Minibinder edits against a DUF971 family protein

The site on this DUF971 family protein from Candidatus Kryptonia posed a mixed chemical problem: small nonpolar side chains and exposed backbone lay alongside tyrosine rings and acidic groups. A binder had to cover the greasy parts without leaving polar groups buried and unpaired. All structures and binding effects described here were computational predictions, not measurements.

Target sequence: MLCPTKIERVNDKLKFTWNDGYESVLSLKFLRDNCPCAVCSAERDESSLIKLPVSGQYEIKEINLVGNYGIQITWGDGHNTGIYDFEYLRNLKEE

Starting binder, 83 residues: SEDEREFLDLVRRFGELARRNPRARRFYARFARRNPGNPAVQFVAAHIDIYLRRGRPPPPPPARARPAAEVMREMMREWERQQ

Structure prediction before any mutation:
């Protein structure tokens, strides 16, 4: 089962060390813009939607494990409805 | 355990519908949007999202299984009423 062994905050990024030795780095902005929750997904599908910035939306307040398969990120604006499962995180590519 | 099995079955059934039916996908997103302060609703929506990505739902933590199953049943009843 593929999972992180370490998650580190490095400036405005999270660094993931995986149990197969791979490392990935994702910016907080990218993680928030790719929140997998149903609301965020639907908003990304709405091509005419203009989103105004919300204070704290790219800041992490808390990270919690969910079961043995993912993390929940609580953002500084209170948004916490997405579960980033490890398969999703592993396949996210910022660059 | 019984609540977990029911939840996983309901997520599988609705997830397969949502895979083939854009209205069902929009429905559960709208259901979640209408209930922003309800943790069980948000949890259910997240597990449908995971199902659509992975082809199977992960088991819920035990404490969340009953409220999640209850929400799934209510959401599916509402979907059925609108068809």
């Amino acid at each position: 089962m593929l999972c992180p062994t370490k998650i580190e905050r490095v400036n405005d990024k999270l660094k993931f060390t995986w149990n197969d030795g791979y490392e990935s780095v994702l910016s907080l902005k990218f993680l928030r813009d790719n929140c997998p929750c149903a609301v965020c997904s639907a908003e990304r599908d709405e091509s005419s939607l203009i989103k105004l910035p919300v204070s704290g939306q790219y800041e992490i307040k808390e990270i919690n494990l969910v079961g043995n398969y993912g993390i929940q990120i609580t953002w500084g604006d209170g948004h916490n409805t997405g579960i980033y499962d490890f398969e999703y995180l592993r396949n996210l590519k910022e660059e | 355990s019984e609540d977990e099995r029911e939840f996983l079955d309901l997520v599988r059934r609705f997830g397969e519908l949502a895979r083939r039916n854009p209205r069902a996908r929009r429905f559960y997103a709208r259901f979640a949007r209408r209930n922003p302060g309800n943790p069980a609703v948000q949890f259910v929506a997240a597990h449908i999202d995971i199902y659509l990505r992975r082809g199977r739902p992960p088991p819920p933590p035990p404490a969340r299984a009953r409220p999640a199953a209850e929400v799934m049943r209510e959401m599916m009843r509402e979907w059925e009423r609108q068809q």

Each mutant was made from the best design so far and compared with it. Edited positions belong to the binder, and target residues are marked as such.

1. P58V/P61Q replaced two loop prolines. P58 had rested on target Y69, while P61 had grazed target G67 and Y69. What the pair produced was essentially unaltered predicted binding, and it was not kept. V58 still met the tyrosine, and Q61 brushed target V66 and G67. Elsewhere, binder I50 reached target Y69 and binder R53 hydrogen-bonded to the target I83 backbone, but binder R33 left target V39. Gains and losses may have cancelled.

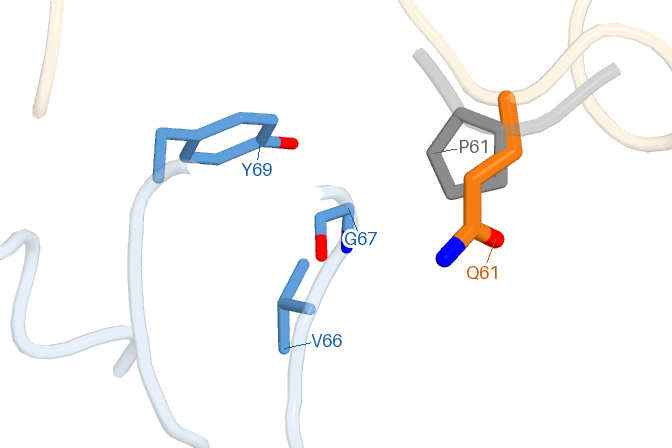
P61Q beside target V66, G67 and Y69, with the old side chain gray, the new one orange and target residues blue. Throughout, dashed lines are the polar contacts of just the one model drawn; the description keeps to bonds found in a majority of the models.

2. P36R/P59E changed two other loop prolines. Binder P36 had no lasting contact with the target, and P59 only skimmed target Y69. Once these edits were made, the binder was predicted to grip more tightly, and it became the best design so far. R36 lightly touched target V39, and E59 still skimmed the tyrosine. Such faint contacts did not explain the gain, and neither edit could be credited alone.

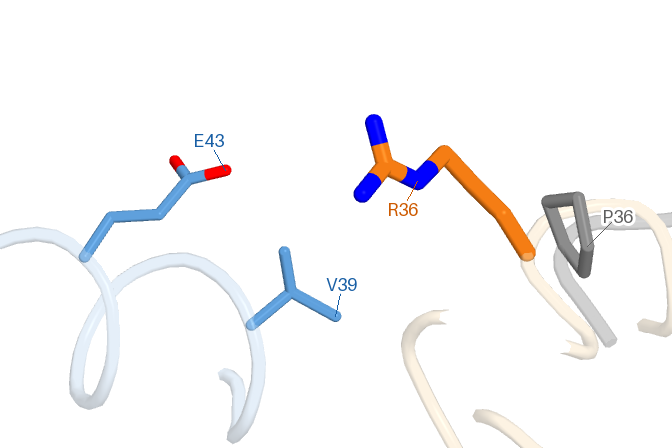
P36R near target V39 and E43.

3. R36D reversed the charge of the arginine that brushed target V39. Predicted affinity fell, and the edit was dropped. The mutant could not be placed reliably on the target. With target E43 nearby, an acid here may have been repelled where an arginine was welcome.

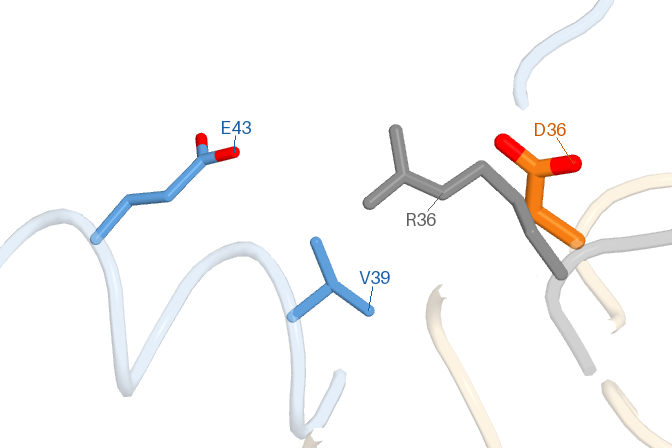
R36D near target V39 and E43.

4. A32Y/A46F put aromatic rings in place of two alanines. A32 in helix 2 had grazed target V39, and A46 in helix 3 had sat against target I83. The binder bearing them was predicted to stick far worse than the best design so far and was discarded. No dependable binding arrangement emerged. Crowding at the snug position 46 was plausible, though either ring could have been responsible.

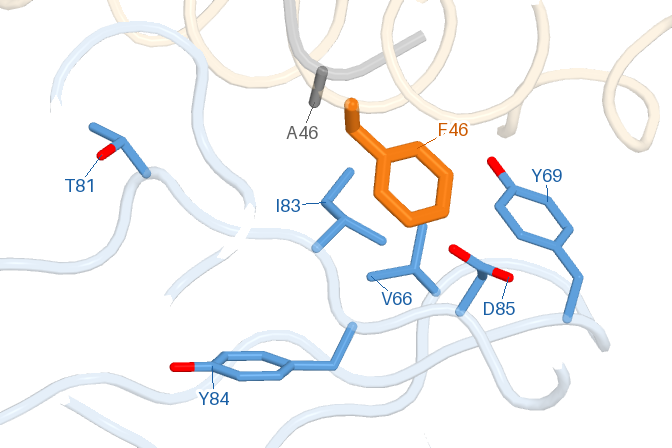
A46F laid onto the earlier design's pose, among target V66, Y69, T81, I83, Y84 and D85.

5. H47M/I50Y altered helix 3, where H47 hydrogen-bonded to target Y69 and I50 lay against target I83 and D85. Computationally, this mutant bound much less favorably, and it was set aside. Its position on the target was uncertain. Methionine could not replace the histidine's hydrogen bond, and tyrosine may have been too bulky, but the two effects were not separated.

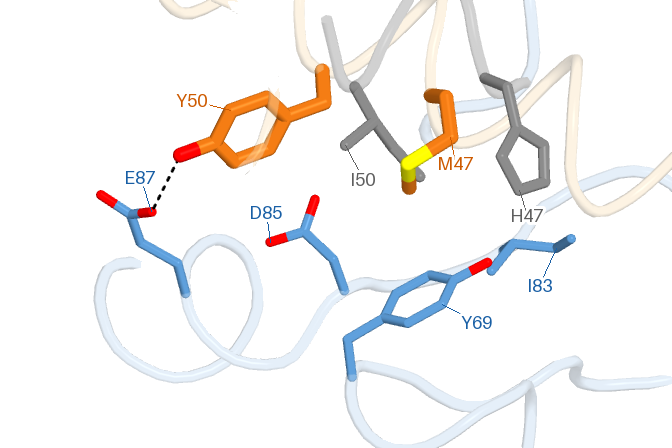
H47M/I50Y with target Y69, I83, D85 and E87.

6. I48V/R54S shortened two helix 3 side chains. I48 had no regular target partner, whereas R54 formed salt bridges with target D85 and E87. The edits produced weaker predicted binding and were not carried forward. The model gave no trustworthy placement. Losing a positive charge beside the acids was the likelier cause, although I48V might have contributed.

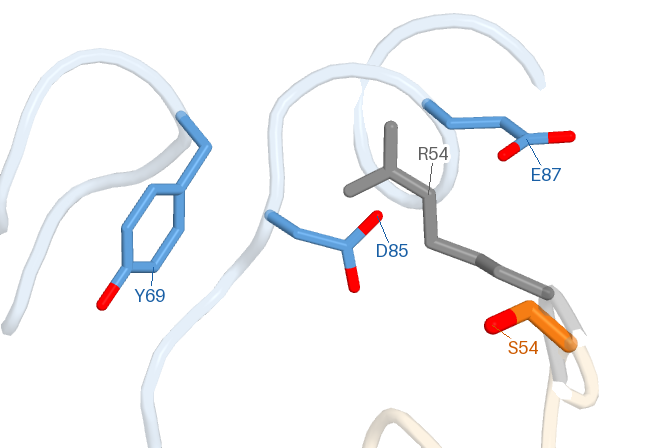
R54S near target Y69, D85 and E87.

7. D49Q changed a helix 3 aspartate that touched target A38 and hydrogen-bonded to its backbone. With this edit, the binder was predicted to grip far more tightly, making it the best design so far. Q49 hydrogen-bonded to the backbone of target P36 and to target S41, and nestled against target C37 and A38. Binder R56 also gained a salt bridge to target E87. The longer, neutral glutamine probably suited this spot because its amide can both donate and accept hydrogen bonds without burying a charge.

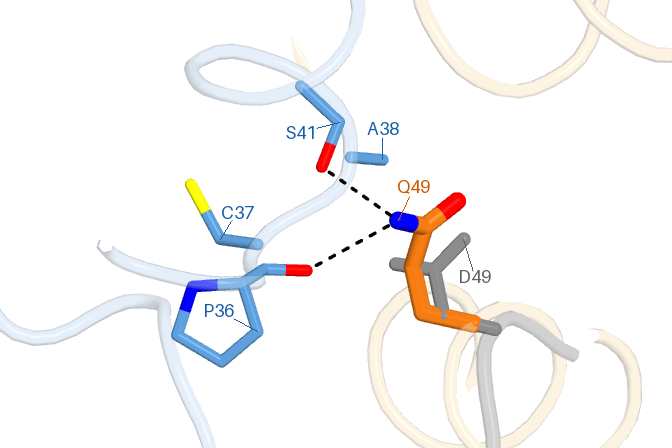
D49Q with target P36, C37, A38 and S41.

8. A29D placed an acid in helix 2, where the alanine had rested on target A38. Modelled affinity fell sharply, so the alanine stayed. D29 held no contact with the target, and binder Q49 lost touch with target C37. A carboxylate was probably costly to strip of water beside this nonpolar patch, and it may have disturbed the neighboring glutamine's fit.

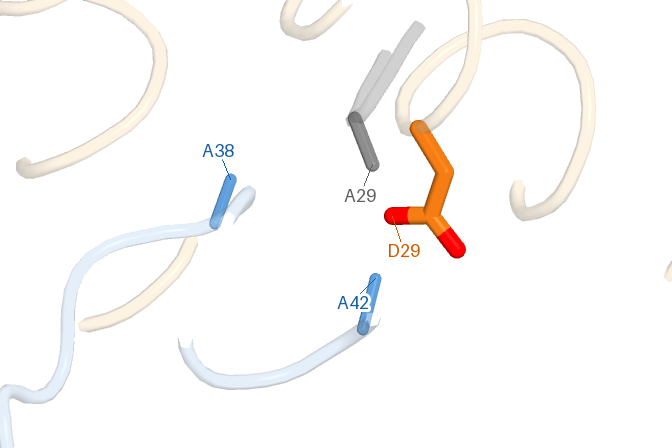
A29D near target A38 and A42.

9. A18V enlarged a helix 1 residue that lay clear of the target. The binder bearing it was predicted to stick better and became the best design so far. V18 also stayed off the interface, while binder A29 lost its contact with target A38 and binder R56 lost its bridge to target E87. The contacts did not account for the gain; better packing inside the binder was one possibility.

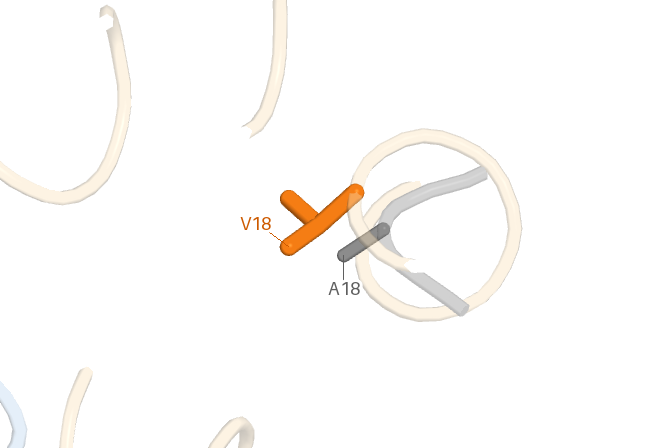
A18V, with no target residue close enough to be drawn.

10. A29D was tried on this new background, where A29 only grazed target A42. Computationally, the mutant bound far less favorably, and it was rejected. The binder sat differently, with D29 against target V39 and hydrogen-bonded to target T81. The original arrangement apparently could not accommodate the acid, and the new hydrogen bond did not compensate.

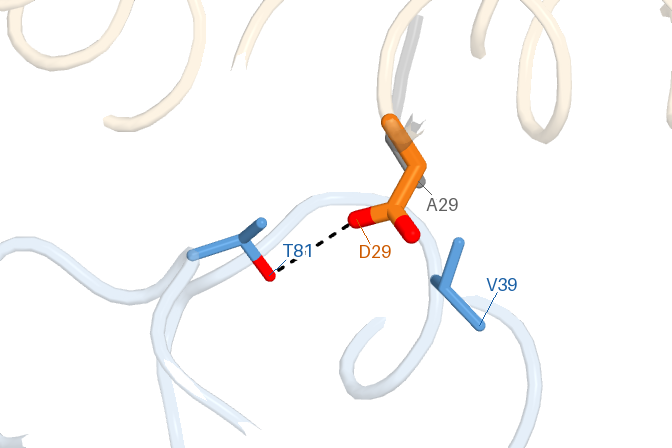
A29D with target V39 and T81, the old binder laid onto the new pose.

11. R64D reversed a charge in helix 4, at a position with no sustained target contact. The result was weaker predicted binding, and the arginine was retained. D64 likewise had no target partner, so direct contacts offered no explanation. A less positive binder may have been less attracted to the site's acids.

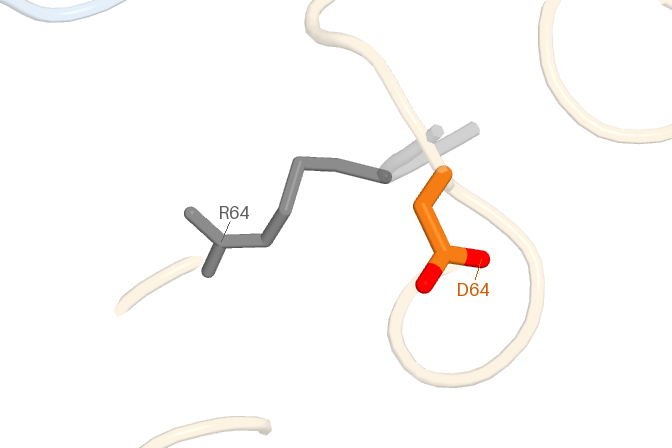
R64D, with no target residue close enough to be drawn.

12. E59D shortened the loop glutamate that skimmed target Y69. Once it was made, the binder was predicted to grip far more loosely, and the edit was abandoned. D59 kept both the charge and the faint contact, leaving the size of the loss unexplained. The shorter side chain may have changed the loop's preferred shape.

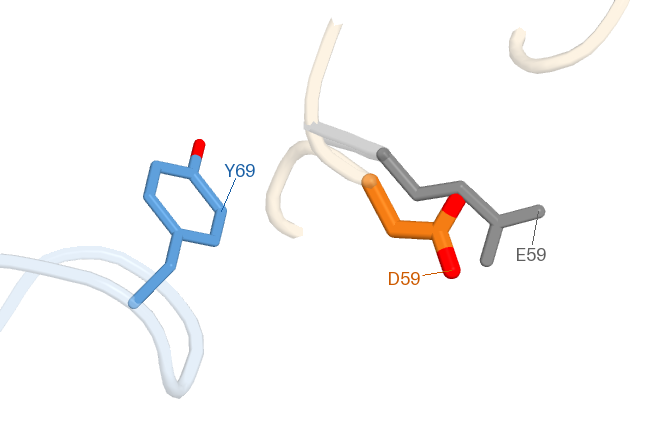
E59D beside target Y69.

13. A29D/I48V combined edits at the alanine grazing target A42 and an isoleucine that did not engage the target. Predicted affinity dropped steeply, and neither was kept. The binder again shifted, with D29 meeting target V39 and hydrogen-bonding to target T81, while V48 stayed off the target. The resemblance to A29D alone suggested that the aspartate was sufficient to cause the loss.

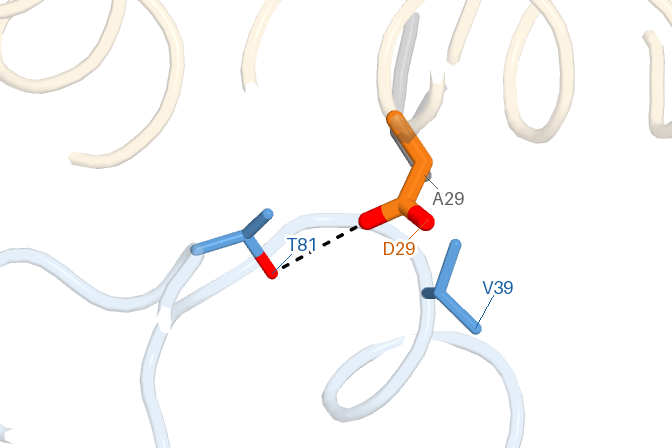
A29D near target V39 and T81, with the old binder laid onto the new pose.

14. A29D/E80R paired the same change beside target A42 with a charge reversal at E80, a helix 4 residue away from the interface. This mutant was predicted to stick far worse than the best design so far and was dropped. In its altered pose, D29 lay against target V39 without the hydrogen bond to target T81, and R80 found no partner. Distant positive charge apparently could not offset an acid at position 29.

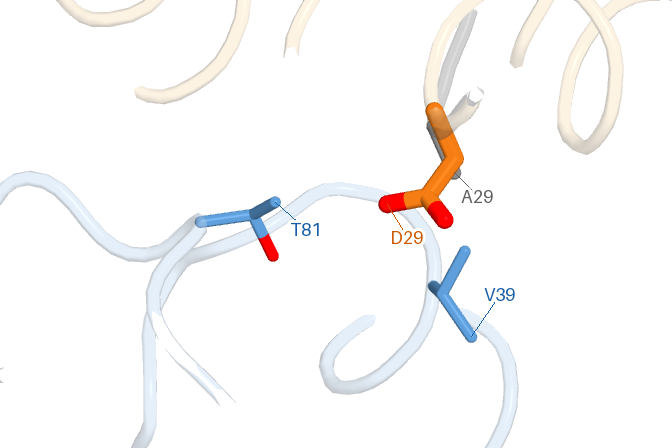
A29D beside target V39 and T81, shown with the old binder laid onto the new pose.

15. R54S, now on its own, removed the arginine that lay along target E87 and formed a salt bridge with it. Computationally, the mutant bound much less favorably, and it was not adopted. S54 no longer engaged the target, and binder Q49 lost contact with target A38. The arginine's reach and charge probably helped hold helix 3 in place.

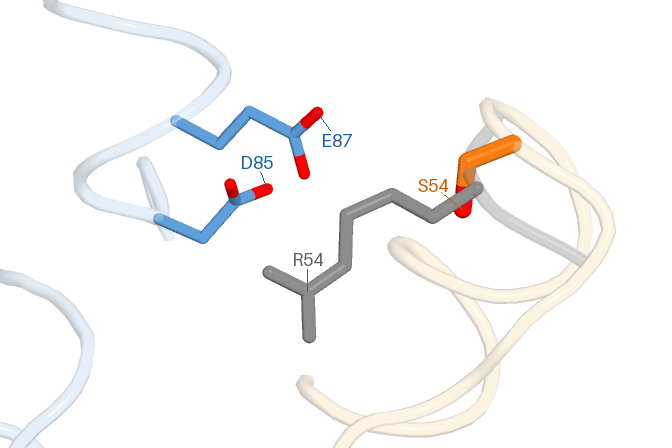
R54S near target D85 and E87.

16. E4Q neutralized a helix 1 glutamate that had no persistent target contact. It produced far weaker predicted binding, so the glutamate stayed. Q4 was equally uninvolved, and the contacts gave no reason for the loss. An acid near a helix's N-terminus can stabilize it, which may have mattered here.

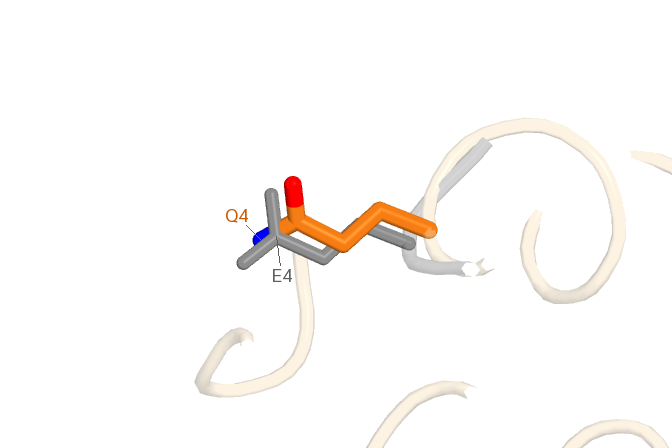
E4Q, with no target residue close enough to be drawn.

17. R54L put a nonpolar side chain in place of the arginine paired with target E87. The binder was predicted to grip far more loosely, and the edit was discarded. No reliable complex emerged. Leucine supplied bulk but no charge, so together with the serine result it suggested that the salt bridge was what this position needed.

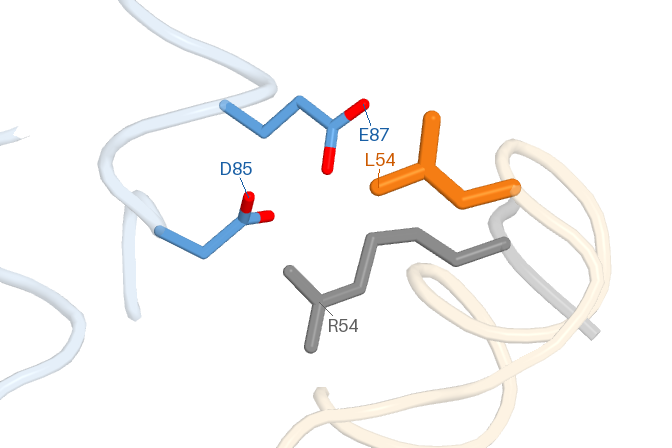
R54L near target D85 and E87.

The best design overall was mutant 9, which carried A18V/P36R/D49Q/P59E. It had a confidently modelled interface and was predicted to bind far better than the start.

Final binder: SEDEREFLDLVRRFGELVRRNPRARRFYARFARRNRGNPAVQFVAAHIQIYLRRGRPPEPPPARARPAAEVMREMMREWERQQ

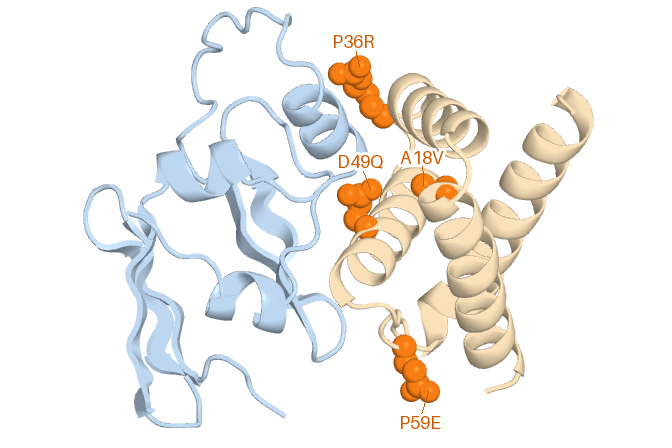
The final complex, with the target pale blue, the binder pale orange and side chains that differ from the start shown as orange spheres.

The predictions favored an interface carried mainly by binder helix 3. Position 49 was best served by a neutral amide long enough to reach the target P36 backbone and target S41. Arginines at 53 and 54 paired with target D85 and E87, and position 54 tolerated neither serine nor leucine. Between these sites, binder Q42 met target T81, binder F43 and the small A46 covered target I83, and binder I50 lay against target D85. Binder H47 hydrogen-bonded to target Y69, which binder prolines 58 and 61 also touched. From helix 2, Y28 and R33 covered target A38 and V39.

The predictions argued against acids at binder positions 29, 36 and 64, most consistently at 29, where alanine was preferred. They also discouraged added bulk at 32 and 46 and the replacement of H47 and I50, though these were tested only in pairs. Finally, they favored keeping binder E4, V18 and E59, whose effects could not be read from their contacts with the target.